# Editing an antibody Fv against a Saccharibacteria NUDIX hydrolase

The target, a NUDIX hydrolase from unclassified Candidatus Saccharibacteria: MPFTKLSPEDIRRHKGTSFTGVTTVFWCYDDSCRLFLAKRSKNARDEHGRWDPGAGGLKHGQTLEDNVRRELEEEYGVEPLRLEFIGYRDVFRELDDGTPTHWLAMDFAAKIDPLKLRINESDIFDDFGWFSLDKLPSPLHSQIDPFLRLHGDKLKTIMLNV

The starting Fv, numbered sequentially along each chain: VH: EVQLVESGGGLVQPGGSLRLSCAASGFTLEHKLISWVRQAPGKGLEWVASIYAYLDLTDYADSVKGRFTISADTSKNTAYLQMNSLRAEDTAVYYCARSRIPGDPISLWGQGTLVTVSS VL: DIQMTQSPSSLSASVGDRVTITCRASQDIDDYLAWYQQKPGKAPKLLIYSADKLKSGVPSRFSGSGSGTDFTLTISSLQPEDFATYYCQQYYDSKLTFGQGTKVEIK

Predicted complex (target, then binder):
Amino acid sequence: MPFTKLSPEDIRRHKGTSFTGVTTVFWCYDDSCRLFLAKRSKNARDEHGRWDPGAGGLKHGQTLEDNVRRELEEEYGVEPLRLEFIGYRDVFRELDDGTPTHWLAMDFAAKIDPLKLRINESDIFDDFGWFSLDKLPSPLHSQIDPFLRLHGDKLKTIMLNV
Amino acid sequence: EVQLVESGGGLVQPGGSLRLSCAASGFTLEHKLISWVRQAPGKGLEWVASIYAYLDLTDYADSVKGRFTISADTSKNTAYLQMNSLRAEDTAVYYCARSRIPGDPISLWGQGTLVTVSS
Amino acid sequence: DIQMTQSPSSLSASVGDRVTITCRASQDIDDYLAWYQQKPGKAPKLLIYSADKLKSGVPSRFSGSGSGTDFTLTISSLQPEDFATYYCQQYYDSKLTFGQGTKVEIK
Repeated sequence: MPFTKLSPEDIRRHKGTSFTGVTTVFWCYDDSCRLFLAKRSKNARDEHGRWDPGAGGLKHGQTLEDNVRRELEEEYGVEPLRLEFIGYRDVFRELDDGTPTHWLAMDFAAKIDPLKLRINESDIFDDFGWFSLDKLPSPLHSQIDPFLRLHGDKLKTIMLNV
Repeated sequence: EVQLVESGGGLVQPGGSLRLSCAASGFTLEHKLISWVRQAPGKGLEWVASIYAYLDLTDYADSVKGRFTISADTSKNTAYLQMNSLRAEDTAVYYCARSRIPGDPISLWGQGTLVTVSS
Repeated sequence: DIQMTQSPSSLSASVGDRVTITCRASQDIDDYLAWYQQKPGKAPKLLIYSADKLKSGVPSRFSGSGSGTDFTLTISSLQPEDFATYYCQQYYDSKLTFGQGTKVEIK
């Protein structure tokens, strides 16, 4: 490996643009087979005012499951009762200046206890709720409809296998 | 735009009853923890009751248990506090308050409604 | 029930002073502690959550510390608009108990 060190800030700027980024997405559900979704605030990076599951970039040296468990603890202070890989998605988008981005989203279903949730990142979310797949809130994050077309049936099967 | 509006306060005699309402706008009440917190004149804040309608869970302060009932009508996006067997020490401003989930602090308050229990 | 004991009950300080308010829980509540500011005739306002996290829009002169049973709210340089009553509150369990309050008066 070449001896050239990038700062953490430099690495963050290049993820998804100069090289493909990887993010984990966690679809939290409970015994009532409802999804826990969060409404993004104006302090979130993008998709303001839209309902979103939960996600975080893959840290170097962590497995996908380790990354999801870390993100669940950091965002919601919770350990999943069950964690199951659903599948992946290629996400092609653009920055505001037109720069193309590519992310691999690794989708997980995470069973959680609603009473053990806490909100650790209070400023980036305005609202939260529990929704069945038949009655999702509006407006949704732009990537939720693509997810549901690819993986919605598998997510539903996982949620029903309490 | 996101707000809680209390109503139903007033003057009532000891032993009487009163029902407070807390109308929520800009969010779905069912998914939130809704609490009543009261403040007697010149005194501190006292938690009274909470409801988490999503799981049909309620809890009450010992000082009101058996006399007060918290409820929610999710179709009207409104919570209620039914206060029975009122006593002079129940005189307070009653605030409706919201936590976004049970593990979150109260972050939204109404302006309060005054309940006076006096002969 | 978890009892929250606040001290002092009141204090007087000059603009620019460092002010410290303490709160003690009757049992371990981890970091499930919030601090509120209340001005006369107004509803309380959230300042600090999770013991040490500043709510968005709250001035950086406010800070919180502690975990377990002992907690502190600090105002690093008191301003005239900080005249108010301050409450701690635990949200560790379903009975959301408050401290008795601390009235801060500006000299």

All structures and outcomes here were computed predictions, unverified by measurement.

## Heavy CDR-H2 and CDR-H3

Variant 1 changed heavy Tyr52 to His and heavy Leu57 to Gly. Both old residues lay against target Leu115, and the tyrosine also hydrogen-bonded to target Trp130. In summary, the prediction was a large setback. No reliable bound structure emerged, possibly because the edits removed hydrophobic cover from Leu115. The starting Fv remained the working design.

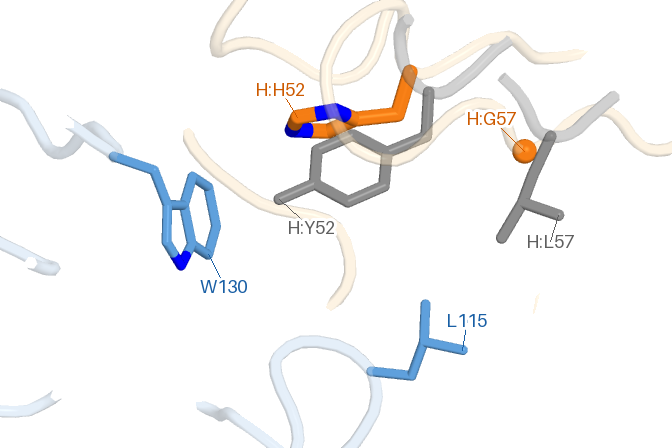
Heavy Tyr52 to His and Leu57 to Gly beside target Leu115 and Trp130, with old side chains gray, new ones orange and target residues blue. In every panel, a dashed line is a polar contact in that particular model; a bond that most other predictions lack is treated as absent in the text.

Variant 2 changed heavy Pro102 to Ile and light Tyr32 to Glu. The proline had touched target Leu115, and the tyrosine target Arg118. Following these edits, the Fv was expected to bind far less tightly, and they were dropped. Its placement became uncertain, suggesting that the proline's rigidity, the tyrosine's ring or both mattered.

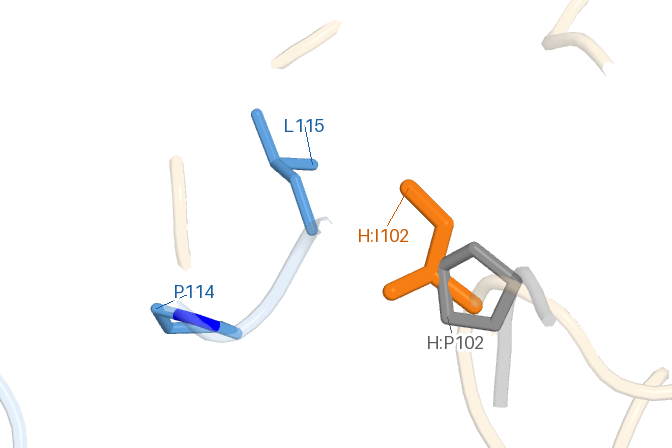
Heavy Pro102 to Ile near target Pro114 and Leu115.

Variant 3 changed heavy Tyr52 to Phe and heavy Ile101 to Val. The tyrosine had contacted target Leu115 and Trp130, while the isoleucine sat among target Phe36, Leu117, Arg118 and Ile119. The model suggested that the pair left affinity higher than before, and this became the working design. Phe52 kept Leu115 without the Trp130 hydrogen bond, and Val101 gave up only Arg118. Heavy Arg100 and Asp104 gained hydrogen bonds to the target Ile119 backbone, perhaps because CDR-H3 settled differently.

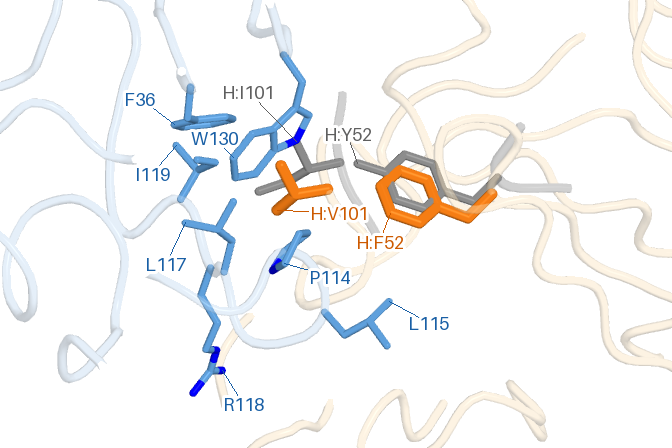
Heavy Ile101 to Val and Tyr52 to Phe among target Phe36, Leu115, Leu117, Ile119 and Trp130.

## The light chain and neighbouring heavy loops

Variant 4 changed light Tyr49 to Thr and light Tyr91 to Asp. The former, in the framework, had grazed target Asn120 and Glu121, and the latter, in CDR-L3, had brushed target Arg118. For these edits, predicted binding was steady, and neither was kept. The new residues made no lasting contact, though heavy Arg100 reached target Ser122 and the light Asp31 backbone bonded to Arg118. Both rings had probably contributed little.

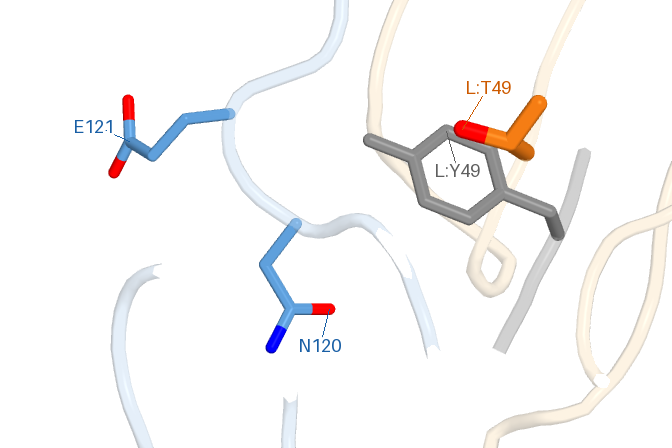
Light Tyr49 to Thr near target Asn120 and Glu121.

Variant 5 changed heavy Arg100 to Gly and light Tyr32 to Lys. The arginine had rested on target Ile119 and bonded to its backbone, and the tyrosine had leaned on target Arg118. With these edits in place, the Fv was predicted to fall far short of the working design. It had no dependable binding position. Glycine may have loosened CDR-H3, and lysine may have repelled Arg118.

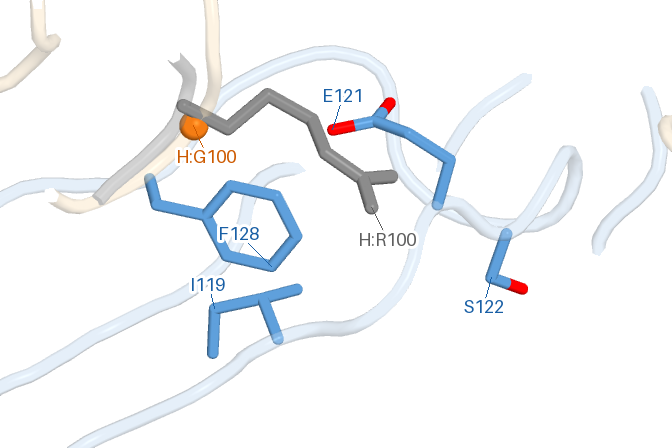
Heavy Arg100 to Gly near target Ile119, Ser122 and Phe128.

Variant 6 changed heavy Phe27 to Tyr and heavy Tyr54 to Trp. Phe27 had only skimmed target Asp127, whereas Tyr54 nestled among target Asp30, Arg34 and Trp130 and hydrogen-bonded to Asp30. What the edits did to modelled binding was weaken it greatly, and they were discarded. The complex was too uncertain to interpret, but tryptophan's bulk and lack of a hydroxyl were plausible causes.

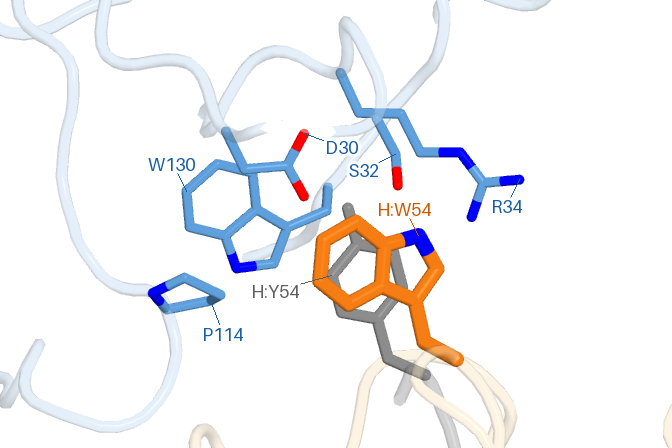
Heavy Tyr54 to Trp near target Asp30, Arg34 and Trp130.

Variant 7 changed heavy Asp104 to Ile and light Ser50 to Gly. The aspartate had touched target Ile119 and bonded to its backbone, and the CDR-L2 serine had bonded to target Arg118. The computed result was a major setback, so the working design stood. No trustworthy complex formed. Neither replacement could make side-chain hydrogen bonds, which may have mattered along this polar loop.

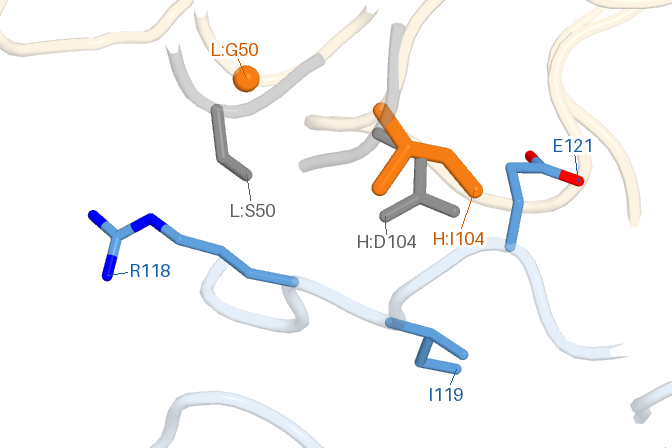
Heavy Asp104 to Ile and light Ser50 to Gly near target Arg118, Ile119 and Glu121.

Variant 8 changed heavy Tyr54 to Val and heavy Asp104 to Ala, replacing the hydrogen-bond partners of target Asp30 and Ile119, respectively. After these edits, the Fv was predicted to bind much less tightly, and they were set aside. It could not be placed reliably. The small nonpolar side chains probably supplied neither the reach nor the polarity of the originals.

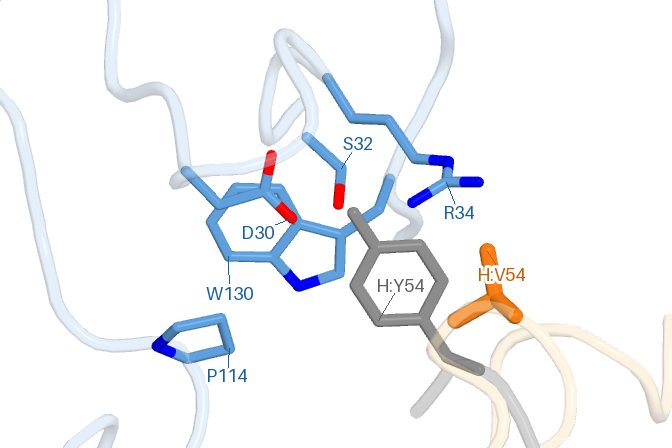
Heavy Tyr54 to Val near target Asp30, Arg34 and Trp130.

## CDR-H1, CDR-H3 and their surroundings

Variant 9 changed heavy Lys32 to His and heavy Gly103 to Arg. The lysine had formed a salt bridge with target Asp127 and bonded to the target Phe128 backbone, while the glycine shared a backbone hydrogen bond with target Leu117. The model put affinity higher than before, making this the working design. His32 hydrogen-bonded to Asp127 and Arg103 lay along target Lys116, although heavy Arg100 and Asp104 lost their bonds to target Ile119. Arginine's long chain may have added useful surface, but neither edit was tested alone.

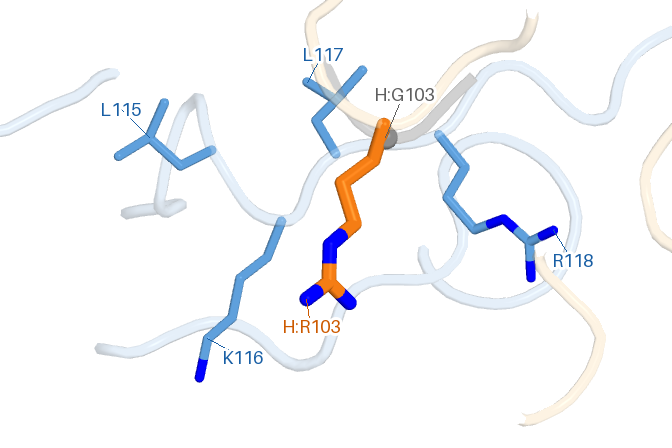
Heavy Gly103 to Arg beside target Leu115, Lys116, Leu117 and Arg118.

Variant 10 changed heavy Tyr54 to Ser and heavy Arg100 to Tyr. Tyr54 had engaged target Asp30, Arg34 and Trp130, and Arg100 had covered target Ile119 and Phe128. For this pair, predicted binding was lower, and it was dropped. Tyr100 kept the arginine's partners and added target Asn120, but Ser54 offered only a backbone bond to Arg34. Heavy Phe52, Leu55 and Pro102 all left target Leu115, suggesting that the hydrophobic patch had come unseated.

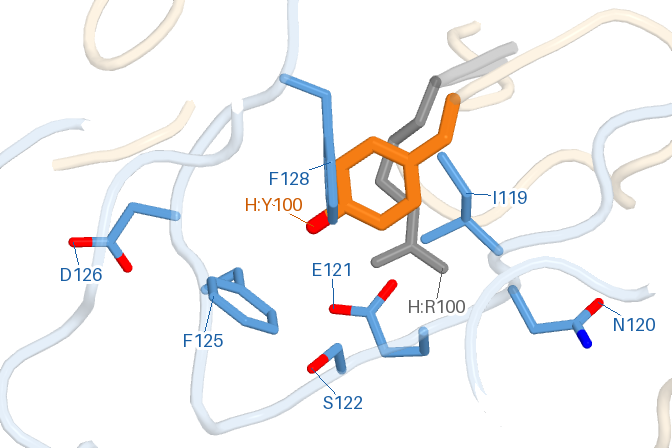
Heavy Arg100 to Tyr near target Ile119, Asn120 and Phe128.

Variant 11 changed heavy His32 to Leu and light Tyr32 to Lys. The histidine had bonded to target Asp127, and the tyrosine had flanked target Arg118. With both in place, the Fv underperformed the working design in the prediction. Leu32 merely grazed target Asp127 and Phe128. Light Lys32 and heavy Arg103 put positive charge beside Arg118, which lost its bonds to light Asp31 and Ser50. Repulsion and lost polar contacts probably both contributed.

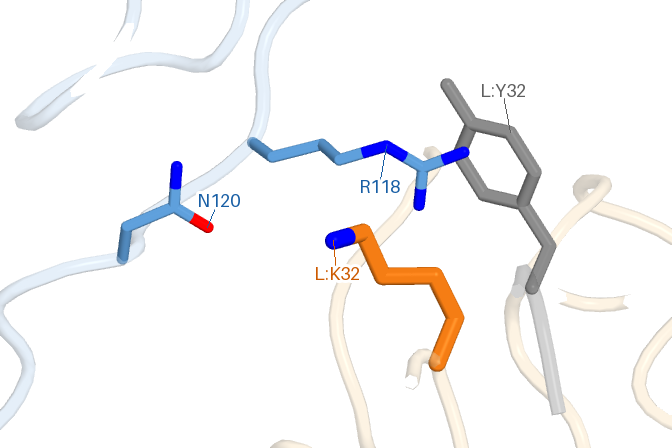
Light Tyr32 to Lys near target Arg118 and Asn120.

Variant 12 changed heavy Val101 to Phe and heavy Asp104 to Ser. Both old residues had touched target Ile119, and the valine also met target Phe36 and Leu117. What the edits did to predicted binding was leave it about as it was, so they were not kept. Phe101 added target Phe128, and Ser104 brushed target Glu121. Heavy Arg100 traded Ile119 for a salt bridge with Glu121. Gains and losses apparently balanced.

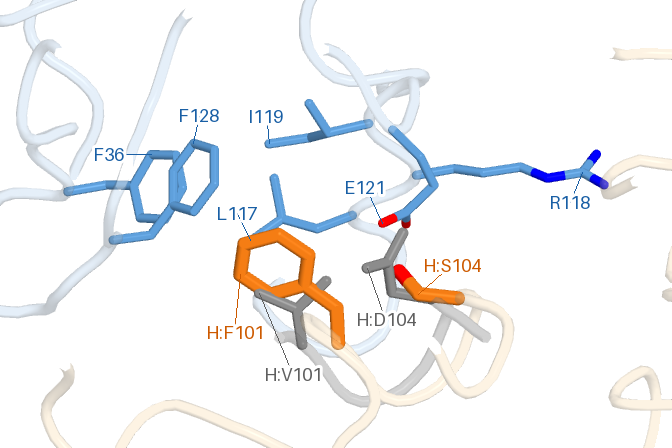
Heavy Val101 to Phe and Asp104 to Ser near target Phe36, Ile119, Glu121 and Phe128.

## Around target Leu115 and Trp130

Variant 13 changed heavy Leu55 to Phe and heavy Arg103 to Pro. The leucine had pressed against target Pro114 and Leu115, and the arginine against target Lys116. In sum, the prediction was a severe setback, and the working design stood. No credible bound arrangement was found. The ring may have crowded the patch, or proline may have distorted CDR-H3.

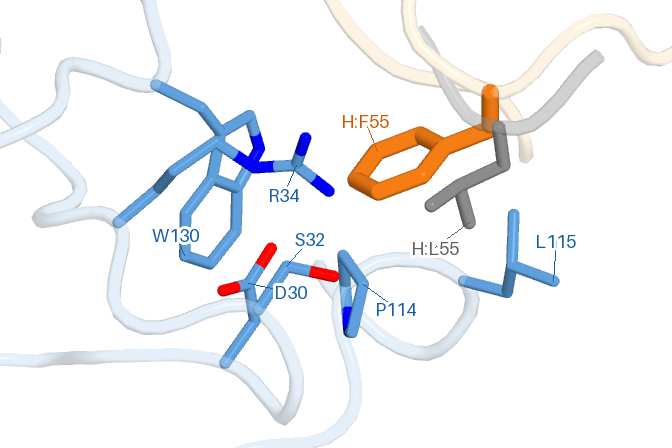
Heavy Leu55 to Phe near target Pro114, Leu115 and Trp130.

Variant 14 changed heavy His32 to Asn and heavy Tyr54 to Glu, replacing the hydrogen-bond partners of target Asp127 and Asp30, respectively. Following these edits, the Fv was expected to bind less tightly, and they were discarded. Asn32 scarcely reached Asp127. Glu54 contacted target Arg34, Gly129 and Trp130 but not Asp30, whose like charge may have pushed it away. Heavy His31 also lost Trp130, and heavy Phe52 lost target Leu115.

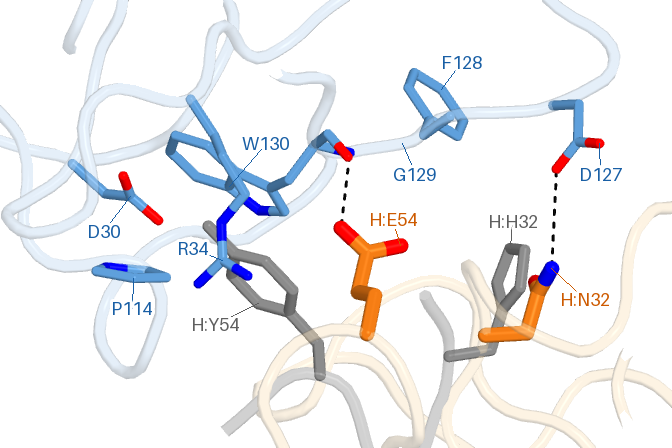
Heavy Tyr54 to Glu and His32 to Asn near target Asp30, Arg34, Asp127 and Trp130.

Variant 15 changed heavy Leu57 to Val and light Asp31 to Gln. The leucine had touched target Leu115, and the CDR-L1 aspartate had formed a salt bridge with target Arg118. The model suggested that these edits raised affinity, and this became the working design. Val57 kept Leu115, while Gln31 made no stable contact and light Ser50 released Arg118. Heavy Phe52 gained target Pro114, heavy Val101 reached Arg118, and heavy Arg103 bonded to the Leu115 backbone. Closer heavy-chain packing plausibly outweighed the lost salt bridge.

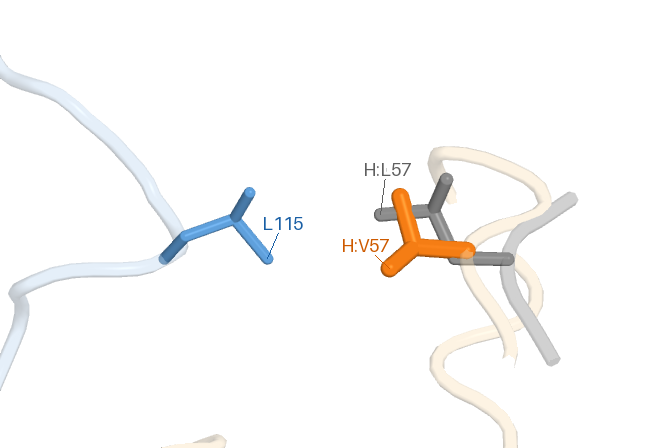
Heavy Leu57 to Val beside target Leu115.

Variant 16 changed heavy His31 to Phe and heavy Val57 to Trp. The histidine had lain on target Gly129 and Trp130, bonding to the latter's backbone, and the valine had met target Leu115. For these edits, modelled binding was steady, and they were not adopted. Phe31 exchanged the hydrogen bond for contact with target Phe131. Trp57 held Leu115, but heavy Phe52 lost it, so the added bulk seemed only to redistribute contacts.

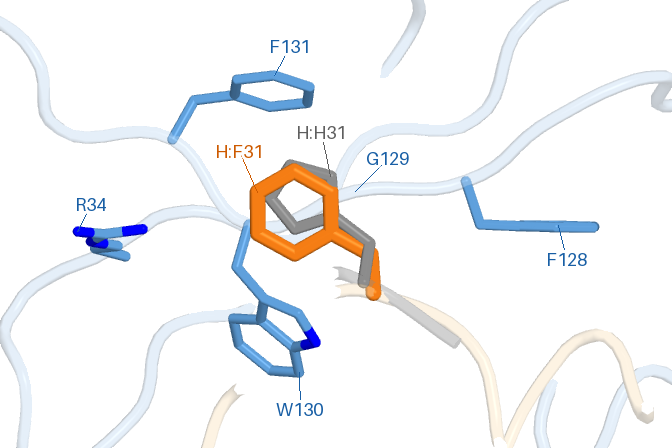
Heavy His31 to Phe near target Gly129, Trp130 and Phe131.

## The whole interface

Variant 15 was the best design, predicted to be far better than the start. It carried heavy Lys32 to His, Tyr52 to Phe, Leu57 to Val, Ile101 to Val and Gly103 to Arg, plus light Asp31 to Gln.

Its sequence: VH: EVQLVESGGGLVQPGGSLRLSCAASGFTLEHHLISWVRQAPGKGLEWVASIFAYLDVTDYADSVKGRFTISADTSKNTAYLQMNSLRAEDTAVYYCARSRVPRDPISLWGQGTLVTVSS VL: DIQMTQSPSSLSASVGDRVTITCRASQDIDQYLAWYQQKPGKAPKLLIYSADKLKSGVPSRFSGSGSGTDFTLTISSLQPEDFATYYCQQYYDSKLTFGQGTKVEIK

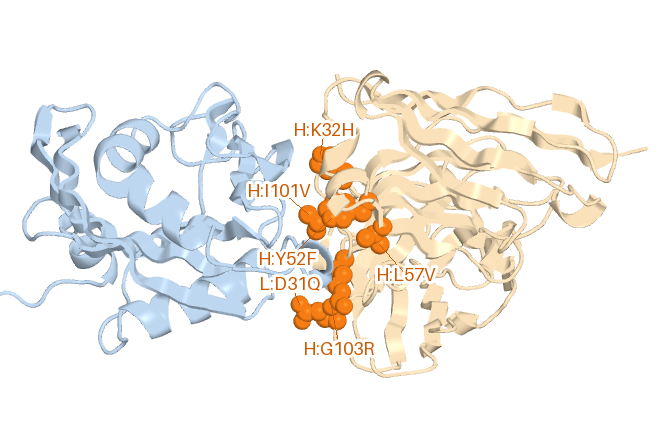
The final complex, with the target pale blue, the binder pale orange and side chains that differ from the start as orange spheres.

Because edits came in pairs, single-position preferences remained inferences. The predictions favored hydrophobic cover over target Pro114 and Leu115 from heavy Phe52, Leu55, Val57 and Pro102, and a nonpolar heavy residue 101 against target Phe36, Leu117 and Ile119. Heavy positions 57 and 101 also tolerated aromatic rings.

They favored heavy Tyr54 for both packing and a hydrogen bond to target Asp30, and every variant replacing it fared worse. They also favored a ring at heavy 31 against target Trp130, a hydrogen-bond donor at heavy 32 that reached target Asp127, long arginines at heavy 100 and 103, and light Tyr32 against target Arg118. A salt bridge to Arg118 appeared dispensable.

The predictions argued against charge at light 32, glycine at heavy 57 or 100, nonpolar residues at heavy 32 or 104, and the pairing of phenylalanine at heavy 55 with proline at heavy 103.